# Shaping an antibody interface against MobA

The target is the bacterial molybdopterin-guanine dinucleotide biosynthesis protein MobA.

Target sequence: MNDEQNGCSGRDWIEKFAEKLGTFPPSEIEMEALLDLAGVAAHDSERLAAPLACWLIAKAGVSPSEGLKLAEALVSERTR

Starting antibody Fv, with heavy (H:) and light (L:) chains each numbered sequentially: VH: QVQLKESGPGLVAPSQSLSITCTVSGFPLRLLLIHWVRQPPGKGLEWLGMMWPGGSTDYNSALKSRLSISKDNSKSQVFLKMNSLQTDDTAMYYCASQLSEFTSHLKYWGQGTSVTVSS VL: DIVMTQSPSSLAMSVGQKVTMNCKSSQSVWNSEYSLDSLAWYQQKPGQSPKLLIYFISGRYSGVPDRFIGSGSGTDFTLTISSVEAEDLADYFCQQEYNNKFTFGGGTKVEIK

All structures and changes in binding described here are computed predictions, and none has been measured.

## The heavy-chain loops and CDR-L1

What happens when H:L31->P in CDR-H1 is combined with L:N31->S in CDR-L1? Predicted binding stays about level with the starting design, which remains the baseline, the best design so far.

H:L31 makes a backbone hydrogen bond to target H43 and rests against target H43, D44 and V75. Proline keeps only the packing on H43. Neither residue at L:31 has a lasting contact with MobA, and elsewhere L:S58 loses its hydrogen bond to target E28. The contacts do not explain why these losses cost so little.

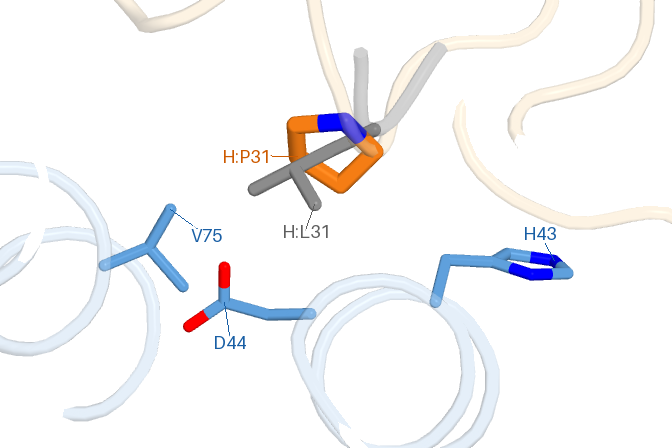
H:L31->P beside target H43, D44 and V75, with the old side chain in gray, the new one in orange and target residues in blue. Each close-up shows one of several predicted models, with close polar atoms joined by dashes; the text follows the consensus of the predictions, so the two can differ.

How does CDR-H3 respond to H:S100->W together with H:F102->W? The pair is predicted to impair binding severely, so the baseline stands.

In the baseline, H:S100 hydrogen-bonds to the backbone of target L35, and H:F102 packs against that same residue. The variant cannot be placed reliably on the target, so its contacts are unknown. Two indole rings may be too bulky for this stretch of helix, but this variant cannot tell us whether one or both are responsible.

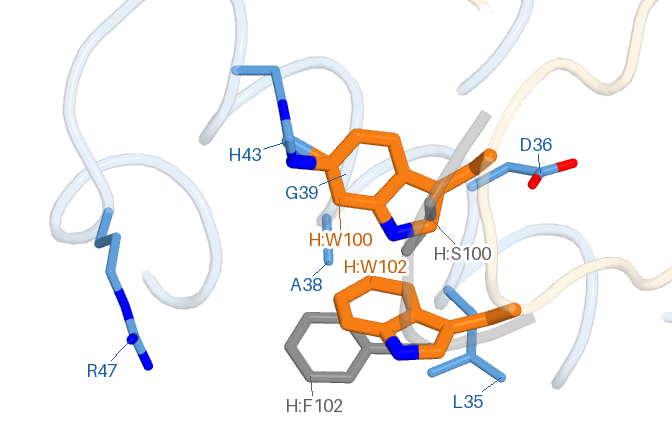
H:S100->W and H:F102->W with target L35, D36, A38, G39, H43 and R47.

What does L:N31->S do by itself? The modelled interaction is essentially unchanged, and the substitution is not kept. Neither asparagine nor serine engages the target steadily from this CDR-L1 position, so exchanging one small polar group for another probably alters little at the interface.

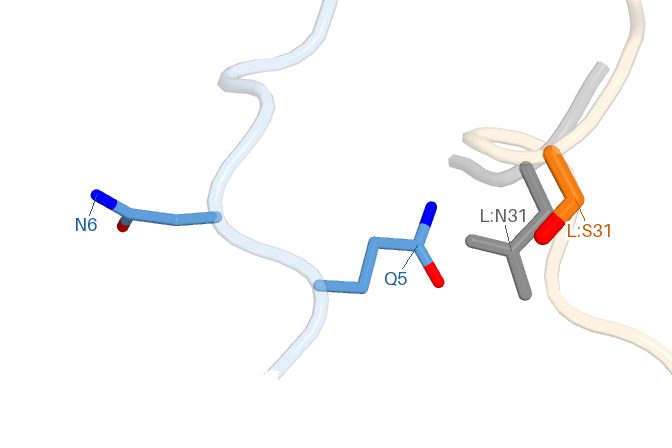
L:N31->S with target Q5 and N6.

## Along the target helix from E28 to D44

What follows from L:N31->T plus the framework substitution L:Y55->F? This variant is predicted to improve binding, and both substitutions enter the baseline.

L:Y55 lies against target E28 and E32 and hydrogen-bonds to the E28 backbone. Phenylalanine, lacking the hydroxyl, gives up that bond but keeps the packing and extends it to target I29. L:T31 only grazes target N6. Meanwhile, H:T103 loses its packing on target E32 and L35 and its hydrogen bond to D36. A less polar ring beside the hydrophobic I29 could explain the gain, although neither substitution is tested alone.

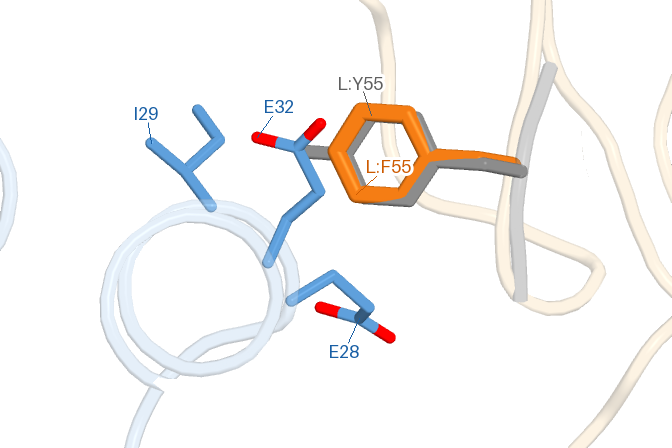
L:Y55->F with target E28, I29 and E32.

How does the design fare with H:L31->G and, in CDR-H3, H:L99->R? The modelled interaction gets weaker, and neither is carried forward.

Glycine merely brushes target H43, losing leucine's backbone hydrogen bond and its packing on target H43, D44 and V75. Arginine at H:99 still lies against target D36 and adds packing and a salt bridge with target E72, but lacks the backbone hydrogen bond from H:L99 to H43. Nearby, H:S100 gains a hydrogen bond to target D36, H:F102 reaches G39, and H:T103 returns to E32. The looser hold around H43 may outweigh all these additions.

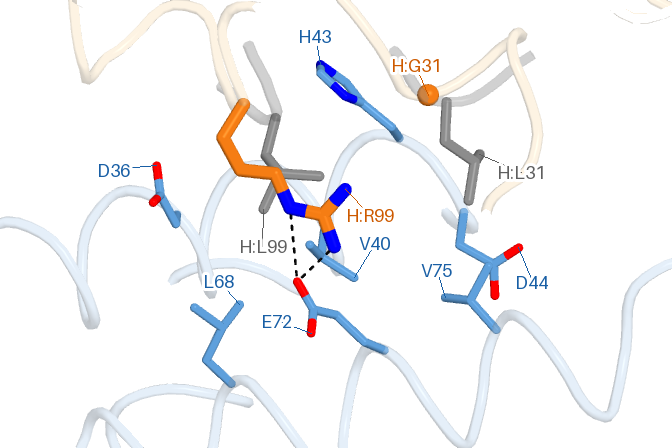
H:L99->R and H:L31->G with target D36, V40, H43, D44, E72 and V75.

What is the effect of H:L33->F in CDR-H1 alongside H:F102->G? Together they are predicted to diminish binding sharply, leaving the baseline in place.

H:L33 has only a glancing contact with target H43, while H:F102 covers target L35. No dependable bound structure emerges for the variant. Glycine removes a hydrophobic ring and may loosen CDR-H3, while phenylalanine at H:33 could crowd its neighbours. Either might account for the loss.

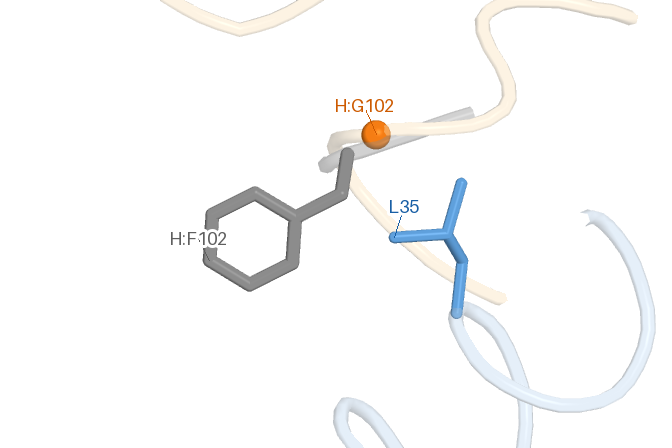
H:F102->G with target L35.

What comes of pairing H:P28->D in CDR-H1 with H:S100->Y? The modelled interaction gets far weaker, and the pair is dropped.

Before the change, H:P28 sits against target V75 and T79, and H:S100 bonds to the target L35 backbone. Afterwards, the antibody's position is too uncertain to assign contacts. Aspartate would bring charge to a largely nonpolar contact, and tyrosine again puts a large ring in place of a small serine. Their effects cannot be separated here.

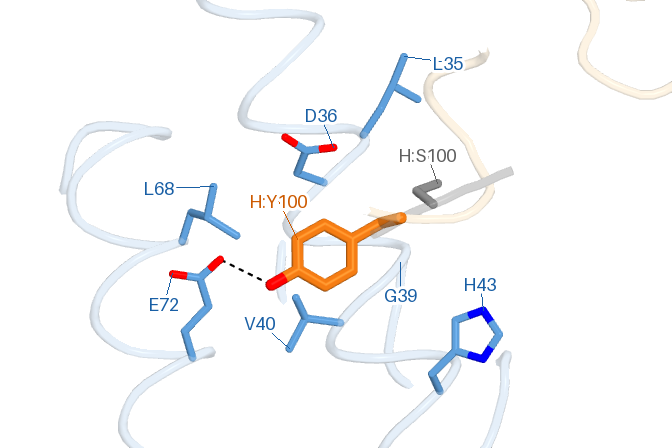
H:S100->Y with target L35, D36, G39, V40 and H43.

## The patches around target R11 and H43

How do L:L36->F and L:D37->G in CDR-L1 affect the complex? They make little difference to predicted binding, and the baseline is retained.

Leucine at L:36 contacts target G10, whereas phenylalanine spreads across G10, R11, M31 and L35. H:T103 also regains its packing on target L35. Glycine at L:37, however, gives up aspartate's packing and salt bridge with target R11. The broader nonpolar contact may roughly offset the lost charge pair.

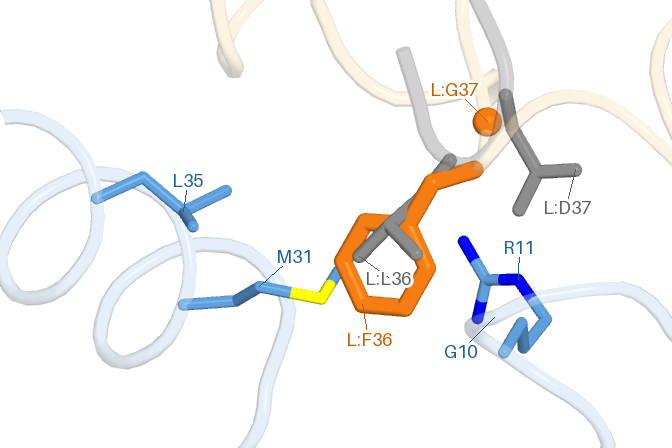
L:L36->F and L:D37->G with target G10, R11, M31 and L35.

What does the single substitution H:L31->V bring? It is predicted to boost binding and becomes part of the baseline.

Valine preserves leucine's backbone hydrogen bond to target H43 and its packing on H43, D44 and V75. The additions appear in CDR-H3, where H:L99 meets target V40 and H:T103 meets target L35. A shorter, branched side chain plausibly fills the same site while letting the neighbouring loop settle against the helix.

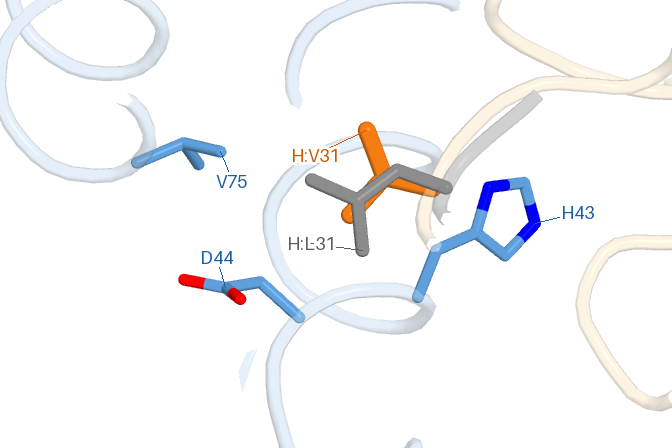
H:L31->V with target H43, D44 and V75.

What if H:V31->A is combined with L:G59->A in CDR-L2? The combination is predicted to impair binding, so valine and glycine stay.

Alanine at H:31 only skims target H43 and V75, with no backbone hydrogen bond or D44 contact. At L:59, alanine turns a marginal contact with target E28 into packing, but L:F55 stops packing on E28 and L:S58 loses its hydrogen bond there. Too little side chain at H:31, disruption around E28, or both could be responsible.

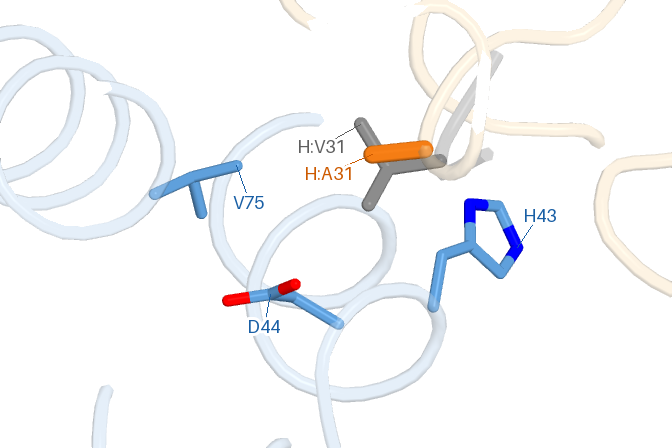
H:V31->A with target H43, D44 and V75.

## CDR-H3 and the surrounding loops

How does H:S100->W behave alone? It is predicted to diminish binding drastically and is not adopted.

The serine hydroxyl can hydrogen-bond to the target L35 backbone at close range, whereas tryptophan yields no trustworthy bound arrangement. This substitution is therefore enough for a large predicted loss, even with H:F102 intact. The likely reason is lack of room against the helix, which also fits the tyrosine variant.

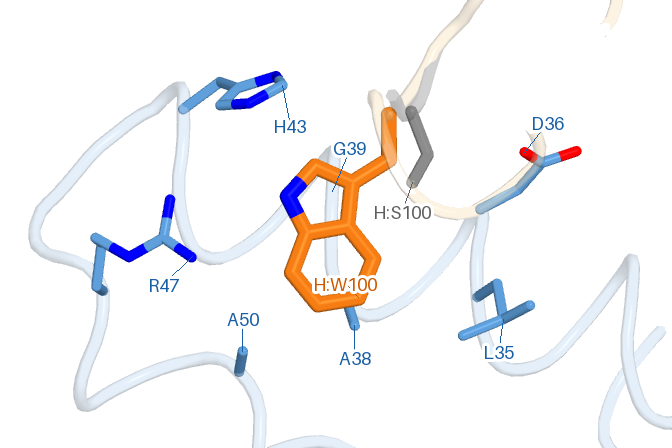
H:S100->W with target L35, D36, A38, G39 and H43.

What changes with H:K107->H in CDR-H3? The modelled interaction gets weaker, and the baseline keeps its lysine.

H:K107 forms salt bridges with target E32 and D36. Histidine, shorter and mostly uncharged at neutral pH, scarcely reaches E32. H:F102 gains packing on target A38 and H:T103 on D36, while L:F56 loses its packing on target E28. This acidic patch appears to favor a long, positively charged partner.

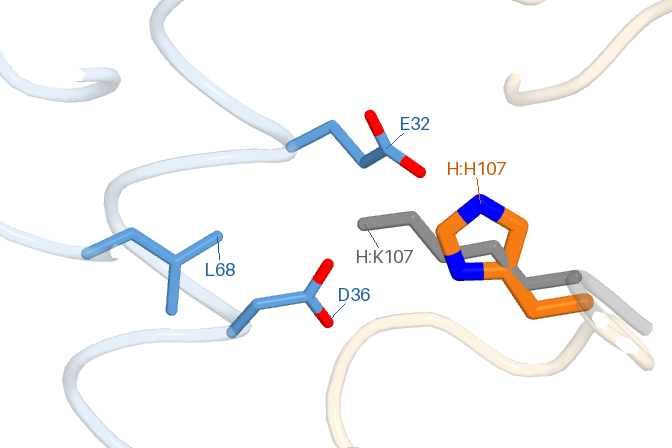
H:K107->H with target E32 and D36.

Where do H:S100->A and the CDR-L2 substitution L:S58->T lead? They are predicted to impair binding, and both are set aside.

Alanine loses serine's hydrogen bond to the target L35 backbone and makes only faint contact with L35, D36, G39 and H43. Threonine at L:58 preserves the hydrogen bond to target E28. Packing is also lost between H:T103 and target L35 and between L:F56 and target E28. Small size alone may not suffice at H:100, though threonine's extra methyl group could contribute to the loss.

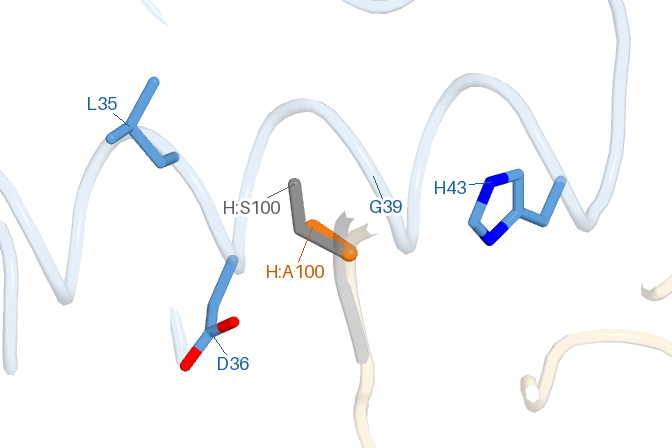
H:S100->A with target L35, D36, G39 and H43.

What results from H:P53->I in CDR-H2 with L:R60->V in CDR-L2? The modelled interaction weakens, so the baseline does not change.

Isoleucine rests on target H43 as proline does, and either residue at L:60 only grazes target I29. CDR-H1 contacts shift: H:G26 gains a backbone hydrogen bond to target S76, H:F27 and H:V31 reach target V40, and H:V31 leaves V75. These mixed changes offer no clear explanation for the outcome.

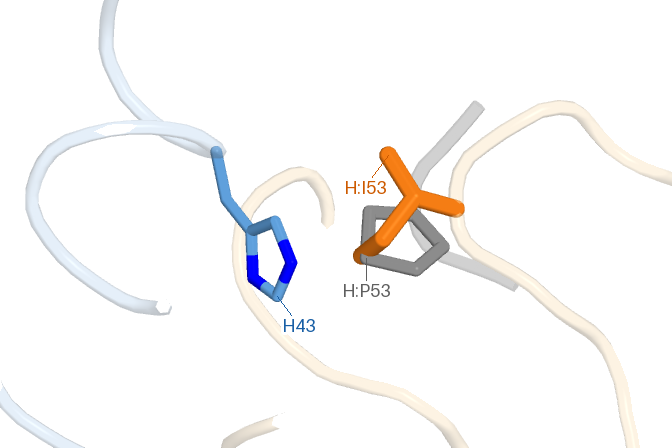
H:P53->I with target H43.

How does H:F102->W fare when paired with L:S32->Y in CDR-L1? The pair is predicted to improve binding, and both join the baseline.

Tryptophan keeps phenylalanine's contact with target L35 and extends to A38 and R47. Next door, H:E101 recovers the salt bridge to target R47 seen in the starting design. Neither serine nor tyrosine at L:32 holds a steady contact. The broad indole, well suited to lying against aliphatic groups and arginine, is the likelier contributor, but no variant isolates it.

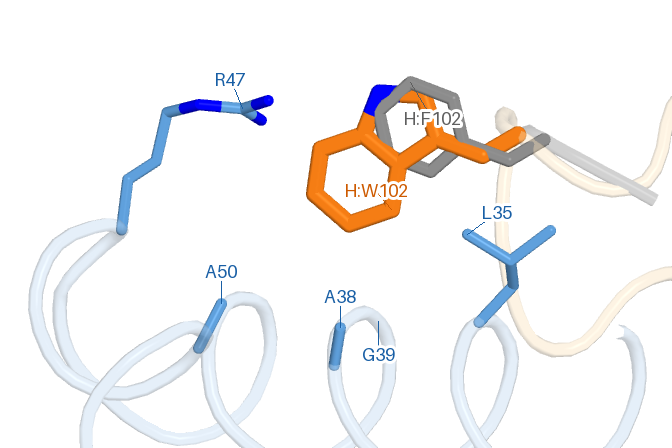
H:F102->W with target L35, A38, G39, R47 and A50.

## The whole interface

The best design overall carries H:L31->V, H:F102->W, L:N31->T, L:S32->Y and L:Y55->F. Its predicted binding is far stronger than that of the starting design, with moderate confidence in the modelled interface.

Final sequence: VH: QVQLKESGPGLVAPSQSLSITCTVSGFPLRVLLIHWVRQPPGKGLEWLGMMWPGGSTDYNSALKSRLSISKDNSKSQVFLKMNSLQTDDTAMYYCASQLSEWTSHLKYWGQGTSVTVSS VL: DIVMTQSPSSLAMSVGQKVTMNCKSSQSVWTYEYSLDSLAWYQQKPGQSPKLLIFFISGRYSGVPDRFIGSGSGTDFTLTISSVEAEDLADYFCQQEYNNKFTFGGGTKVEIK

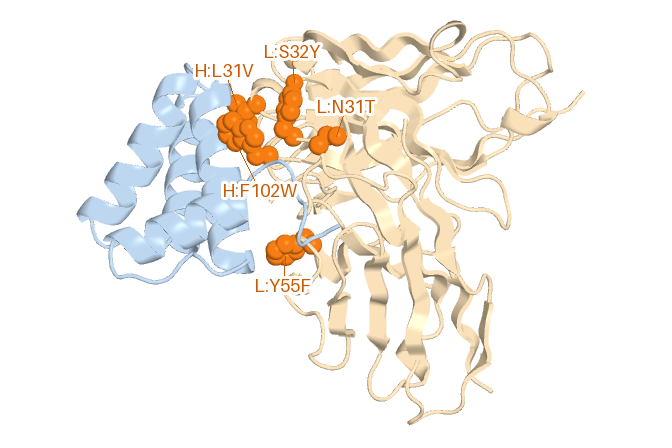
The final complex, with the target in pale blue, the antibody in pale orange and side chains that differ from the start as orange spheres.

The predictions favor a binder that follows the target helix from E28 to D44, with CDR-H3 at the center. There they favor a small hydrogen-bonding serine at H:100 and a large aromatic residue at H:102, both facing target L35. H:L99 covers target D36 and V40. Complementary charges surround this core: H:K107 pairs with target E32 and D36, H:E101 with R47, H:R30 with D44, and L:D37 with R11.

Beside target H43 and V75, the preferred residue at H:31 is the compact, hydrophobic valine. Leucine and proline are tolerated, while glycine and alanine appear only in paired variants with weaker predicted binding. Toward the other end of the helix, the favored design lays the rings of L:F55 and L:F56 over target E28 to L35, with L:S58 hydrogen-bonding to E28.

Above all, the predictions argue against bulk at H:100. They also disfavor giving up the long, charged side chain at H:107 and, less certainly, removing the hydroxyl at H:100 or the ring at H:102. Added contacts are not enough by themselves, and the favored variants all preserve the hydrogen bonds to target L35 and H43 from H:S100 and H:31.